Scientist: The target is a DUF7674 domain-containing protein from Blastopirellula marina, and the site spans several helices and a loop. The binder is a nanobody, numbered sequentially rather than by an antibody scheme.

Target sequence: MTLSAAEVIERIEATYPQLSSVLHDEIVEGLTHLQIAEFSRLTQQQIDEHDCDGFQRTCRLFIELWDNAVPAVINALNVSFLEHLVFEDETILRRWAYDGMPERMRVAYEEMQLHNRRIHGQENA

Starting binder: EVQLVESGGGLVQAGESLRLSCAASGSSYRIGLAGWYRQPPGKQREGVAAIAGKYNTKYAESVKGRFAISKANAKNTVYLQMNSLRPEDTAVYYCKVYAGFKEYWGQGTQVTVSS

Co-folded model of the target and the binder:
């Protein structure tokens, strides 16, 4: 019942075939964090382009993977997908995506952003 | 159409540093997976470094600790900082980036390191 890294990538690819080339690029094959970062970038494009249906589909896929993946992949989904998302930008309105995100994802996102603000302030100070 | 403009190559002495830049133009898409490759004289092209997202990097063993890849998303630009250069780093360096979900290659920039 637990999804391996390869199985998670297969499910992402099945949902978003446009990711096939980058997910199987020789330099990233087997590097789960880099592959998941590309999934995050596709998702960010959905947010930036106001693709509500696509973003909802992505959130459903994310929750499915998050609930069923091995711990190392769950970590990549947190730090290389969810943490990477940007909902605040002076030139693009993204509140609709933040408000439409499942509560579980929003809570986890907020916890990571709070942690990052503490680390960022320490590193910049 | 996306175009990649590489710069920063040249001739340097062993132990010196160079910074390569690869600027993507003609695309409104975010730069995704990006990497630097090199082709030494008479050898096959080999991967040097890659970056995806904020923090996810990979380096060839021969350059770990000496080279650093980074990207500036606001400028659609990828960098390779090359420190402690050695003659064996002599090669044509190519950037490869994904813009949208399609890969693009630069035309290459020569790096020559003399002893």
């Amino acid at each position: 019942m637990t999804l391996s890294a390869a199985e998670v990538i297969e499910r992402i690819e099945a949902t978003y075939p446009q990711l096939s080339s980058v997910l199987h690029d020789e330099i990233v094959e087997g590097l789960t964090h880099l592959q998941i970062a590309e999934f995050s970038r596709l998702t960010q494009q959905q947010i930036d382009e106001h693709d509500c249906d696509g973003f909802q589909r992505t959130c459903r896929l994310f929750i499915e993977l998050w609930d069923n993946a091995v711990p190392a992949v769950i970590n990549a989904l947190n730090v290389s997908f969810l943490e990477h998302l940007v909902f605040e930008d002076e030139t693009i309105l993204r509140r609709w995506a933040y408000d439409g995100m499942p509560e579980r994802m929003r809570v986890a996102y907020e916890e990571m952003q709070l942690h990052n603000r503490r680390i960022h302030g320490q590193e910049n100070a | 159409e996306v175009q990649l403009v590489e710069s920063g190559g040249g001739l340097v002495q062993a132990g010196e540093s160079l910074r390569l830049s690869c600027a993507a133009s003609g695309s409104s898409y975010r730069i995704g997976l990006a990497g630097w490759y090199r082709q030494p004289p008479g050898k096959q092209r080999e991967g040097v470094a890659a970056i995806a997202g904020k923090y996810n990097t990979k380096y060839a063993e021969s350059v770990k600790g000496r080279f650093a890849i980074s990207k500036a998303n606001a400028k659609n630009t990828v960098y390779l900082q090359m420190n402690s250069l050695r003659p064996e780093d002599t090669a044509v360096y190519y950037c490869k980036v994904y813009a949208g979900f399609k890969e693009y290659w630069g035309q290459g920039t020569q790096v020559t390191v003399s002893s």

Colleague: Every structure and binding outcome here comes from a computer prediction, not a measurement.

Scientist: The first round makes two replacements in the binder's CDR1, R30→S and L33→Y. R30 touches target R41 and Q44 and forms a salt bridge with D48, while L33 rests against target V22, D25, I27, V28 and E38. What happens?

Colleague: The design ranks far worse. No reliable pose emerges, so contacts cannot tell us which replacement is responsible.

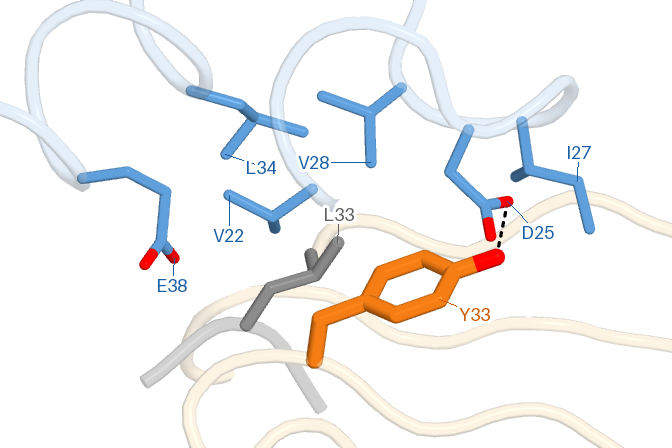
L33→Y beside target V22, I27, V28 and E38, with the old side chain gray, the new one orange and the target blue. Dashes in these pictures mark polar contacts in a single prediction; the text follows the consensus of the predictions, so the two can differ.

Scientist: What about R30→M with Y98→W? R30 pairs with target D48. Y98, in CDR3, lies against target V22 and hydrogen-bonds to S21 and D25.

Colleague: Computed binding goes down sharply. M30 only grazes target R41, and W98 keeps the packing without the hydrogen bonds. The lost salt bridge or the larger ring could be to blame.

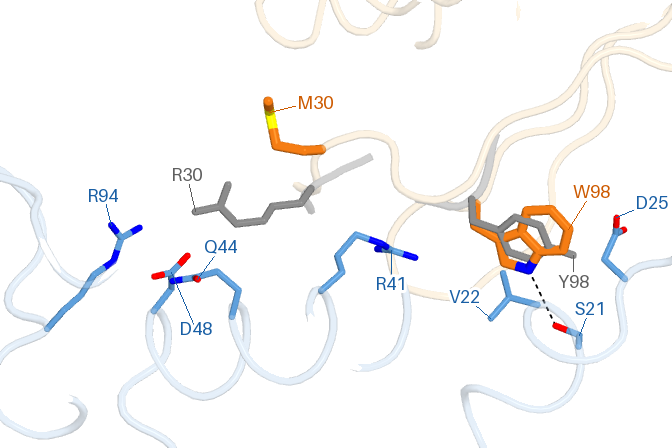
Y98→W and R30→M with target S21, V22, D25, R41 and D48.

Scientist: Next come K54→Y in CDR2 and G100→N in CDR3. The old residues make backbone hydrogen bonds to target H84 and R41, respectively.

Colleague: This pair comes out ahead in the prediction and becomes the incumbent, the design that later rounds build on. The pose shifts: N100 hydrogen-bonds to target Q45, Y54 brushes H84, and binder Y29 and Y37 gain hydrogen bonds to target E49 and E26. These may outweigh the backbone bonds lost, though neither replacement can take the credit alone.

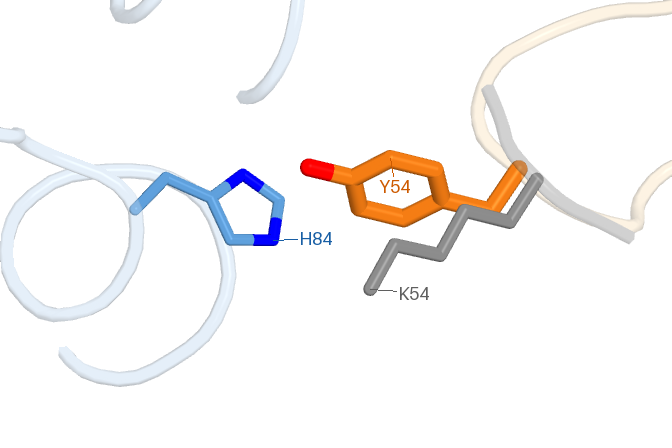
K54→Y near target H84, with the old binder laid onto the new pose.

Scientist: And Y29→N with Y54→A? Y29, in CDR1, lies against target Q45 and E49 and hydrogen-bonds to the latter. Y54 just reaches target H84.

Colleague: That falls far behind in the prediction. N29 hardly meets Q45, and A54 has no stable partner. Both side chains are probably too short to cover what the rings did.

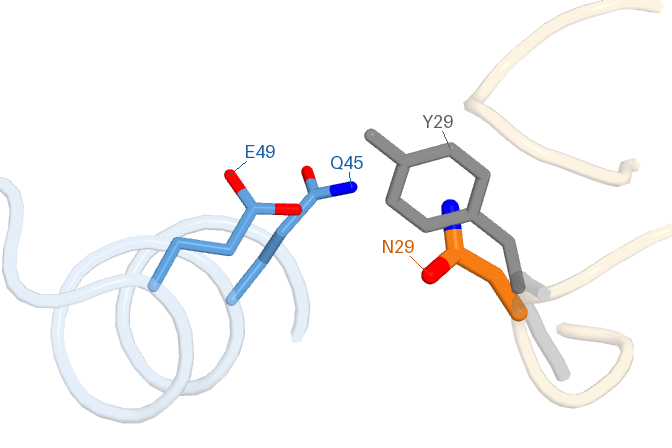
Y29→N beside target Q45 and E49.

Scientist: How does Y29→S fare alone, replacing the same ring against target Q45 and E49?

Colleague: It ranks far worse than the incumbent. S29 makes no lasting contact, which suggests that tyrosine's reach, broad face and hydrogen bond matter on this helix.

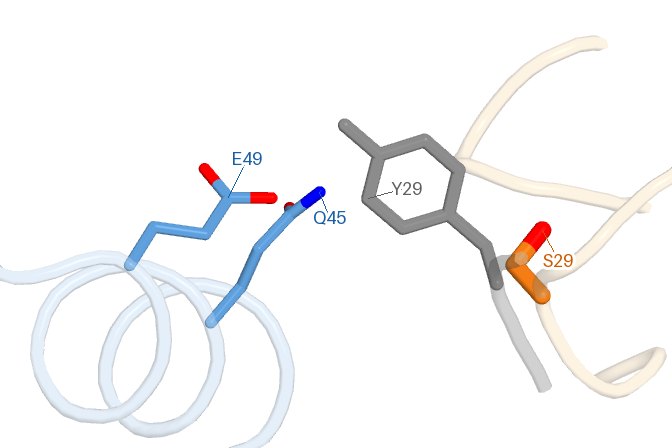
Y29→S beside target Q45 and E49.

Scientist: In CDR2, binder A52 sits against target L34. What does A52→M do?

Colleague: Computed binding goes down. M52 keeps L34 and also reaches target V28, so the contacts don't explain the drop. The space may simply suit a smaller side chain.

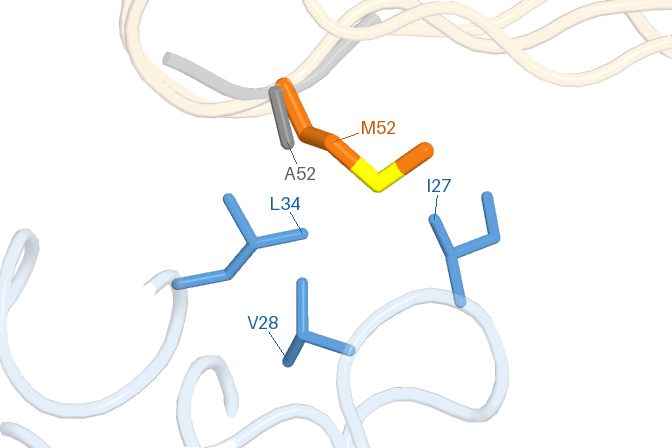
A52→M among target I27, V28 and L34.

Scientist: Then Y98→F, where the tyrosine touches target S21, V22 and D25 and hydrogen-bonds to S21 and D25?

Colleague: It ranks better and is carried forward. F98 keeps all three neighbours without the hydrogen bonds, and binder K58 gains one to the backbone of target I27. Burying a hydroxyl means stripping water from it, and perhaps its bonds here did not repay that cost.

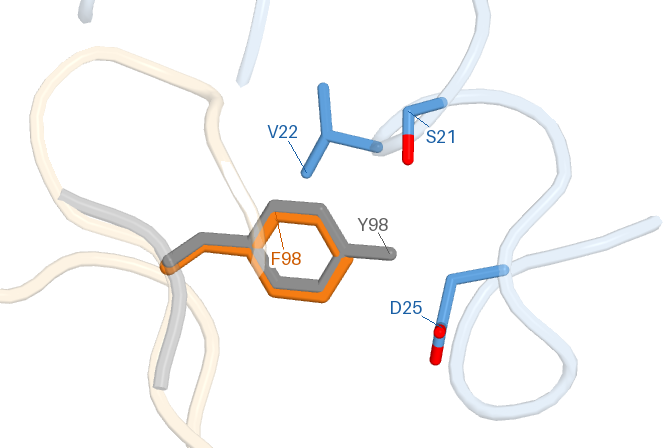
Y98→F against target S21, V22 and D25.

Scientist: Binder L33 now touches target V22, D25, I27 and V28. What comes of L33→P?

Colleague: The design comes out behind in the prediction. P33 holds the three nonpolar partners but loses D25. Despite some gains elsewhere, binder Y54 gives up contacts it has in the incumbent with target A37, S40 and H84. That indirect loss may matter more than the proline's own fit.

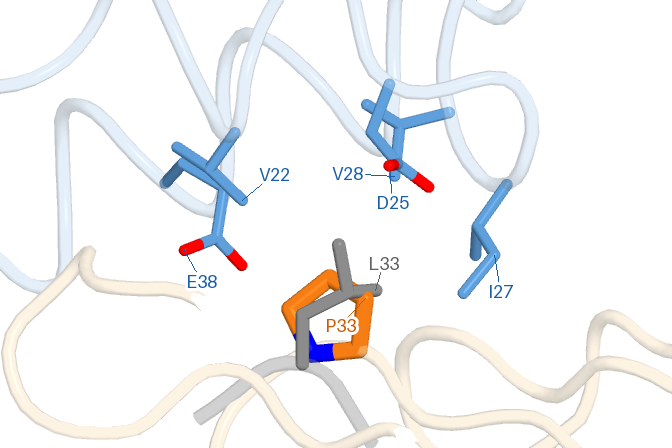
L33→P with target V22, D25, I27, V28 and E38.

Scientist: This round combines A52→W, Y54→N and Y55→R in CDR2. A52 meets target L34, Y54 covers A37 and H84 and hydrogen-bonds to S40, and Y55 grazes H84.

Colleague: Computed binding drops steeply. The pose moves, and although W52 still meets L34, neither N54 nor R55 settles on the target. Crowding at 52 and the missing ring at 54 are both plausible causes.

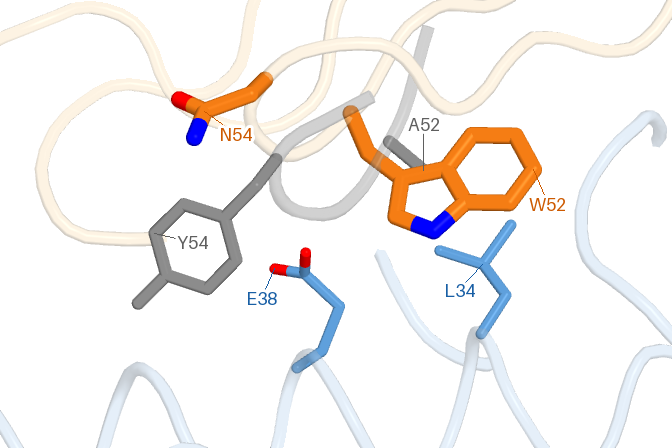
Y54→N and A52→W near target L34 and E38, with the old binder laid onto the new pose.

Scientist: Now take L33→P, N56→E and E103→K together. L33 contacts target V22, D25, I27 and V28, and N56 in CDR2 contacts L34. E103 in CDR3 puts its negative charge near target D25.

Colleague: The trio ranks better, giving a new incumbent. K103 forms a salt bridge with D25, E56 adds a hydrogen bond to target H33, and P33 nestles against V22, I27, V28 and E38. Binder Y54 also gains target S80. Proline alone ranked worse, so the gain probably needs one or both of the other replacements. Turning repulsion into attraction at D25 is a reasonable candidate.

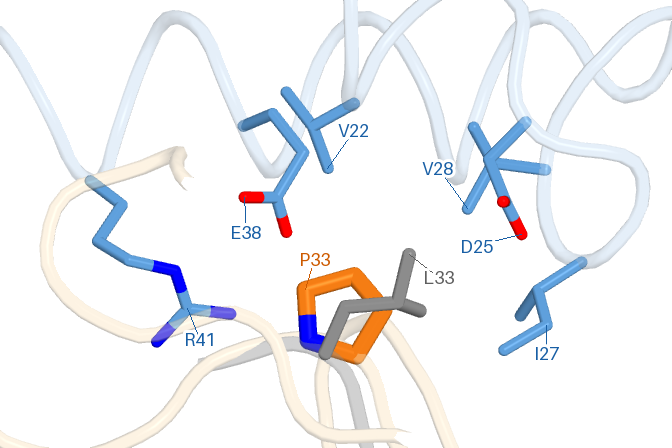
L33→P with target V22, I27, V28, E38 and R41.

Scientist: What of K58→L with K102→T? K58 in CDR2 lies along target I27 and L31 and bonds to the I27 backbone. K102 in CDR3 has no regular partner.

Colleague: The prediction is about level, so the incumbent stays. L58 only skims I27 and L31, and T102 remains unengaged. The lysine's hydrogen bond appears dispensable.

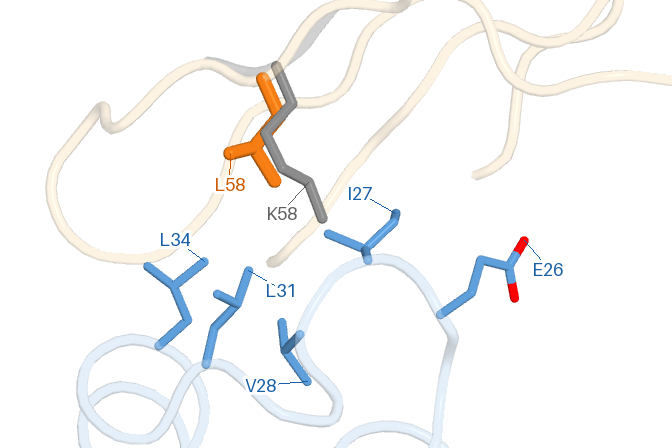
K58→L near target E26, I27, V28 and L31.

Scientist: Next are I31→G, F98→Y and F101→K. I31 in CDR1 brushes target R41, and F98 covers S21, V22 and D25. F101 in CDR3 sits among target L19, V22, R41, L42 and Q45.

Colleague: It ranks far worse, with no dependable pose to inspect. Lysine at 101 would put a positive charge in a largely greasy patch beside R41, which seems costly, but the other replacements may contribute.

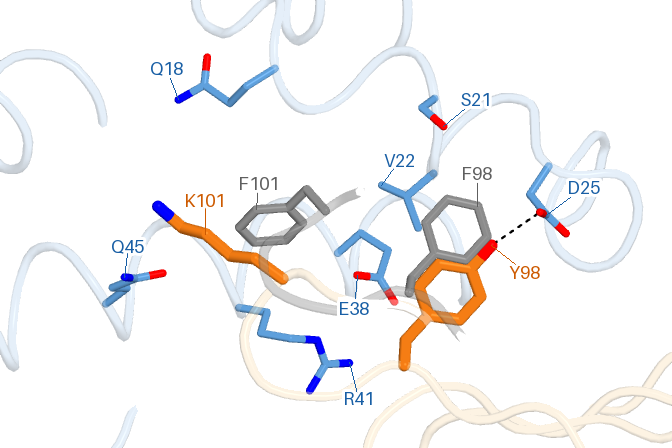
F101→K and F98→Y with target S21, V22, D25, R41 and Q45.

Scientist: Binder P33 touches target V22, I27, V28 and E38. How about P33→V?

Colleague: Computed binding is essentially unchanged, and proline is retained. V33 has the same partners, so a compact nonpolar side chain seems sufficient. Binder K103 loses its salt bridge to target D25, which hints that the bridge itself is not essential.

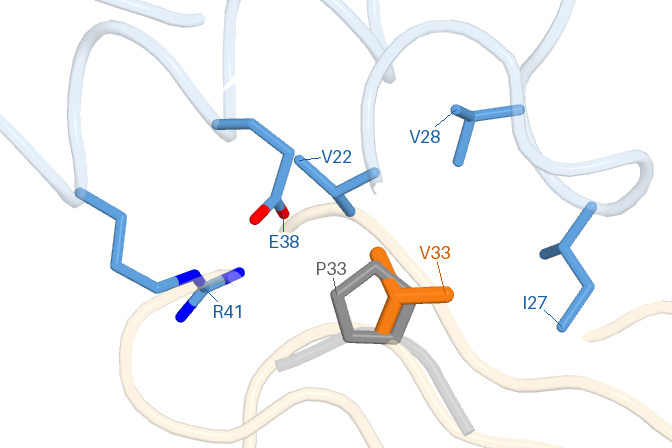
P33→V among target V22, I27, V28 and E38.

Scientist: And G35→D with Y54→V? G35 in CDR1 grazes target I27. Y54 lies against target A37, S80 and H84, hydrogen-bonding to S40 and the S80 backbone.

Colleague: The pair lands far behind in the prediction. In a shifted pose, D35 sits near target E26, and V54 scarcely reaches H84. Repulsion between the acids and the loss of the tyrosine's contacts could both hurt.

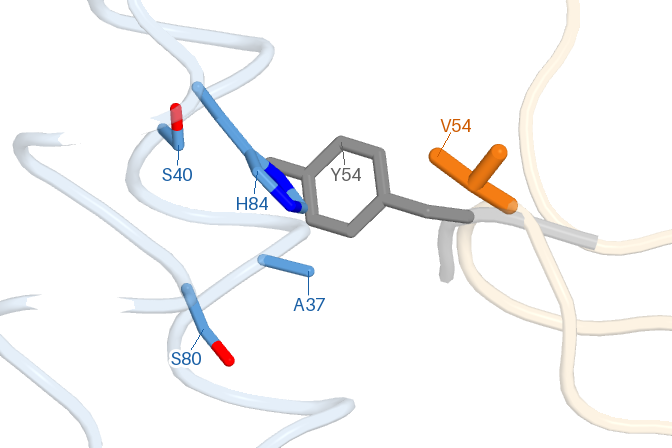
Y54→V with target A37, S40, S80 and H84.

Scientist: Binder R30 has no persistent target contact in the incumbent. What does R30→D do?

Colleague: It ranks about the same and is not kept. D30 finds no partner either, which is probably why reversing the charge matters so little.

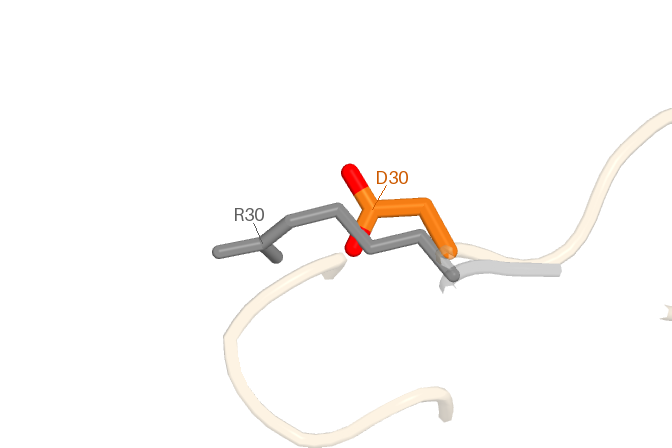
R30→D, with no target residue close enough to draw.

Scientist: Consider A34→L, G53→L and N100→D. A34 in CDR1 lightly touches target I27, G53 in CDR2 skims target L34, A37 and R41, and N100 hydrogen-bonds to target Q45.

Colleague: Computed binding goes down a long way. The leucine at 34 still only grazes I27, the one at 53 rests on A37, and D100 loses the Q45 bond. Binder Y54 also loses its bond to target S40. Added bulk may displace that tyrosine, though the three effects cannot be separated.

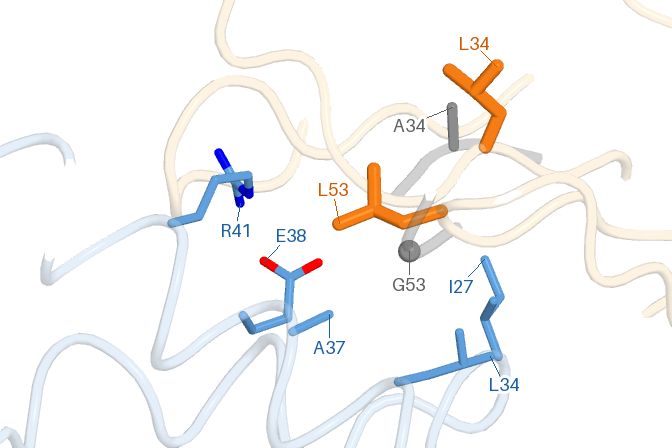
G53→L and A34→L near target I27, L34, A37 and R41.

Scientist: What about G53→A with F101→Y? G53 again skims target L34, A37 and R41, and F101 contacts L19, V22, R41, L42 and Q45.

Colleague: That ranks worse. A53 brushes target E38 and R41, while Y101 gains Q18 and a hydrogen bond to Q45 but leaves V22 and R41. Binder Y29 trades its bond to target E49 for one to D48, and Y54 loses S40. Either replacement might be nudging the rings from their preferred seats.

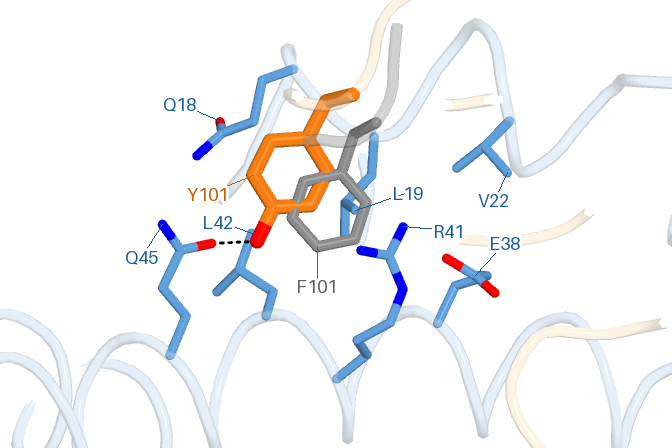
F101→Y among target Q18, L19, V22, R41, L42 and Q45.

Scientist: And A52→W by itself, where the alanine meets target L34?

Colleague: It comes out far behind in the prediction. W52 touches target I27 as well as L34, but binder Y54 loses target A37 and both its hydrogen bonds. The large ring probably props CDR2 away from the surface.

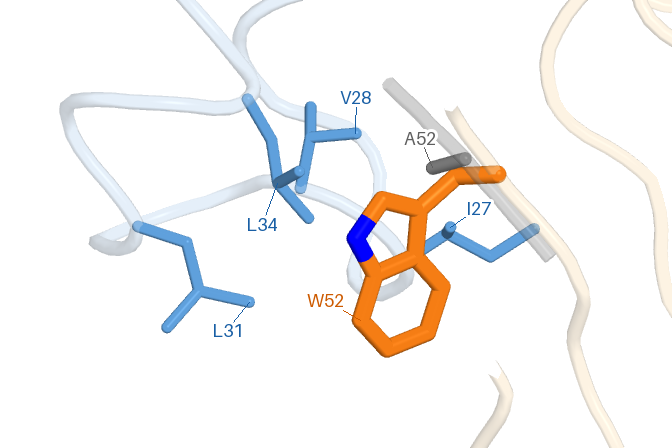
A52→W with target I27, V28, L31 and L34.

Scientist: Which design is best overall?

Colleague: The incumbent from round ten, carrying L33→P, K54→Y, N56→E, Y98→F, G100→N and E103→K. It ranks far better than the start, and its interface is predicted with confidence.

Final binder: EVQLVESGGGLVQAGESLRLSCAASGSSYRIGPAGWYRQPPGKQREGVAAIAGYYETKYAESVKGRFAISKANAKNTVYLQMNSLRPEDTAVYYCKVFANFKKYWGQGTQVTVSS

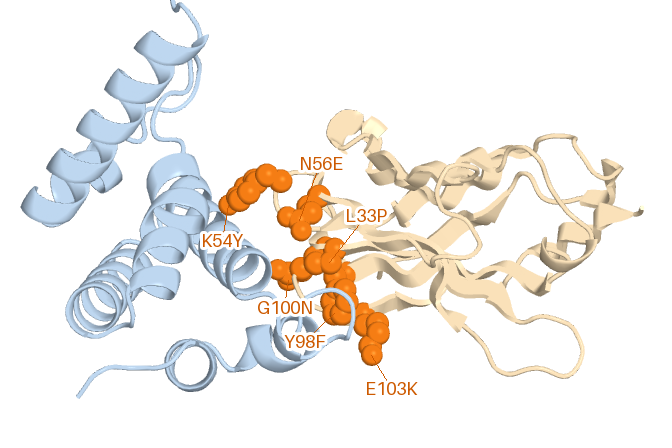
The whole final complex, with the target pale blue, the binder pale orange and side chains that differ from the start as orange spheres.

Scientist: So what does this target want from a binder?

Colleague: The predictions favor an interface carried by four aromatic rings. Tyrosine suits binder 29, against target Q45 and E49, and binder 54, against target A37, S40, S80 and H84, where it can both pack and hydrogen-bond. Phenylalanine suits binder 98, over target S21 and V22, and binder 101, among L19, V22 and L42. Single replacements support 29 and 98, while the case for 54 and 101 rests on combined ones.

Around those rings, the predictions favor alanine at binder 52 and accept proline or valine at 33 in the final setting. They also favor designs with hydrogen-bonding side chains at 56 and 100, facing target H33 and Q45, and lysines near target D25 and E26. Binder 30, 58 and 102 look tolerant in the final pose. The changes to avoid appear to be shrinking the tyrosines, adding bulk at 52 or 53, putting charge at 101, and pointing acids at the target's acidic loop.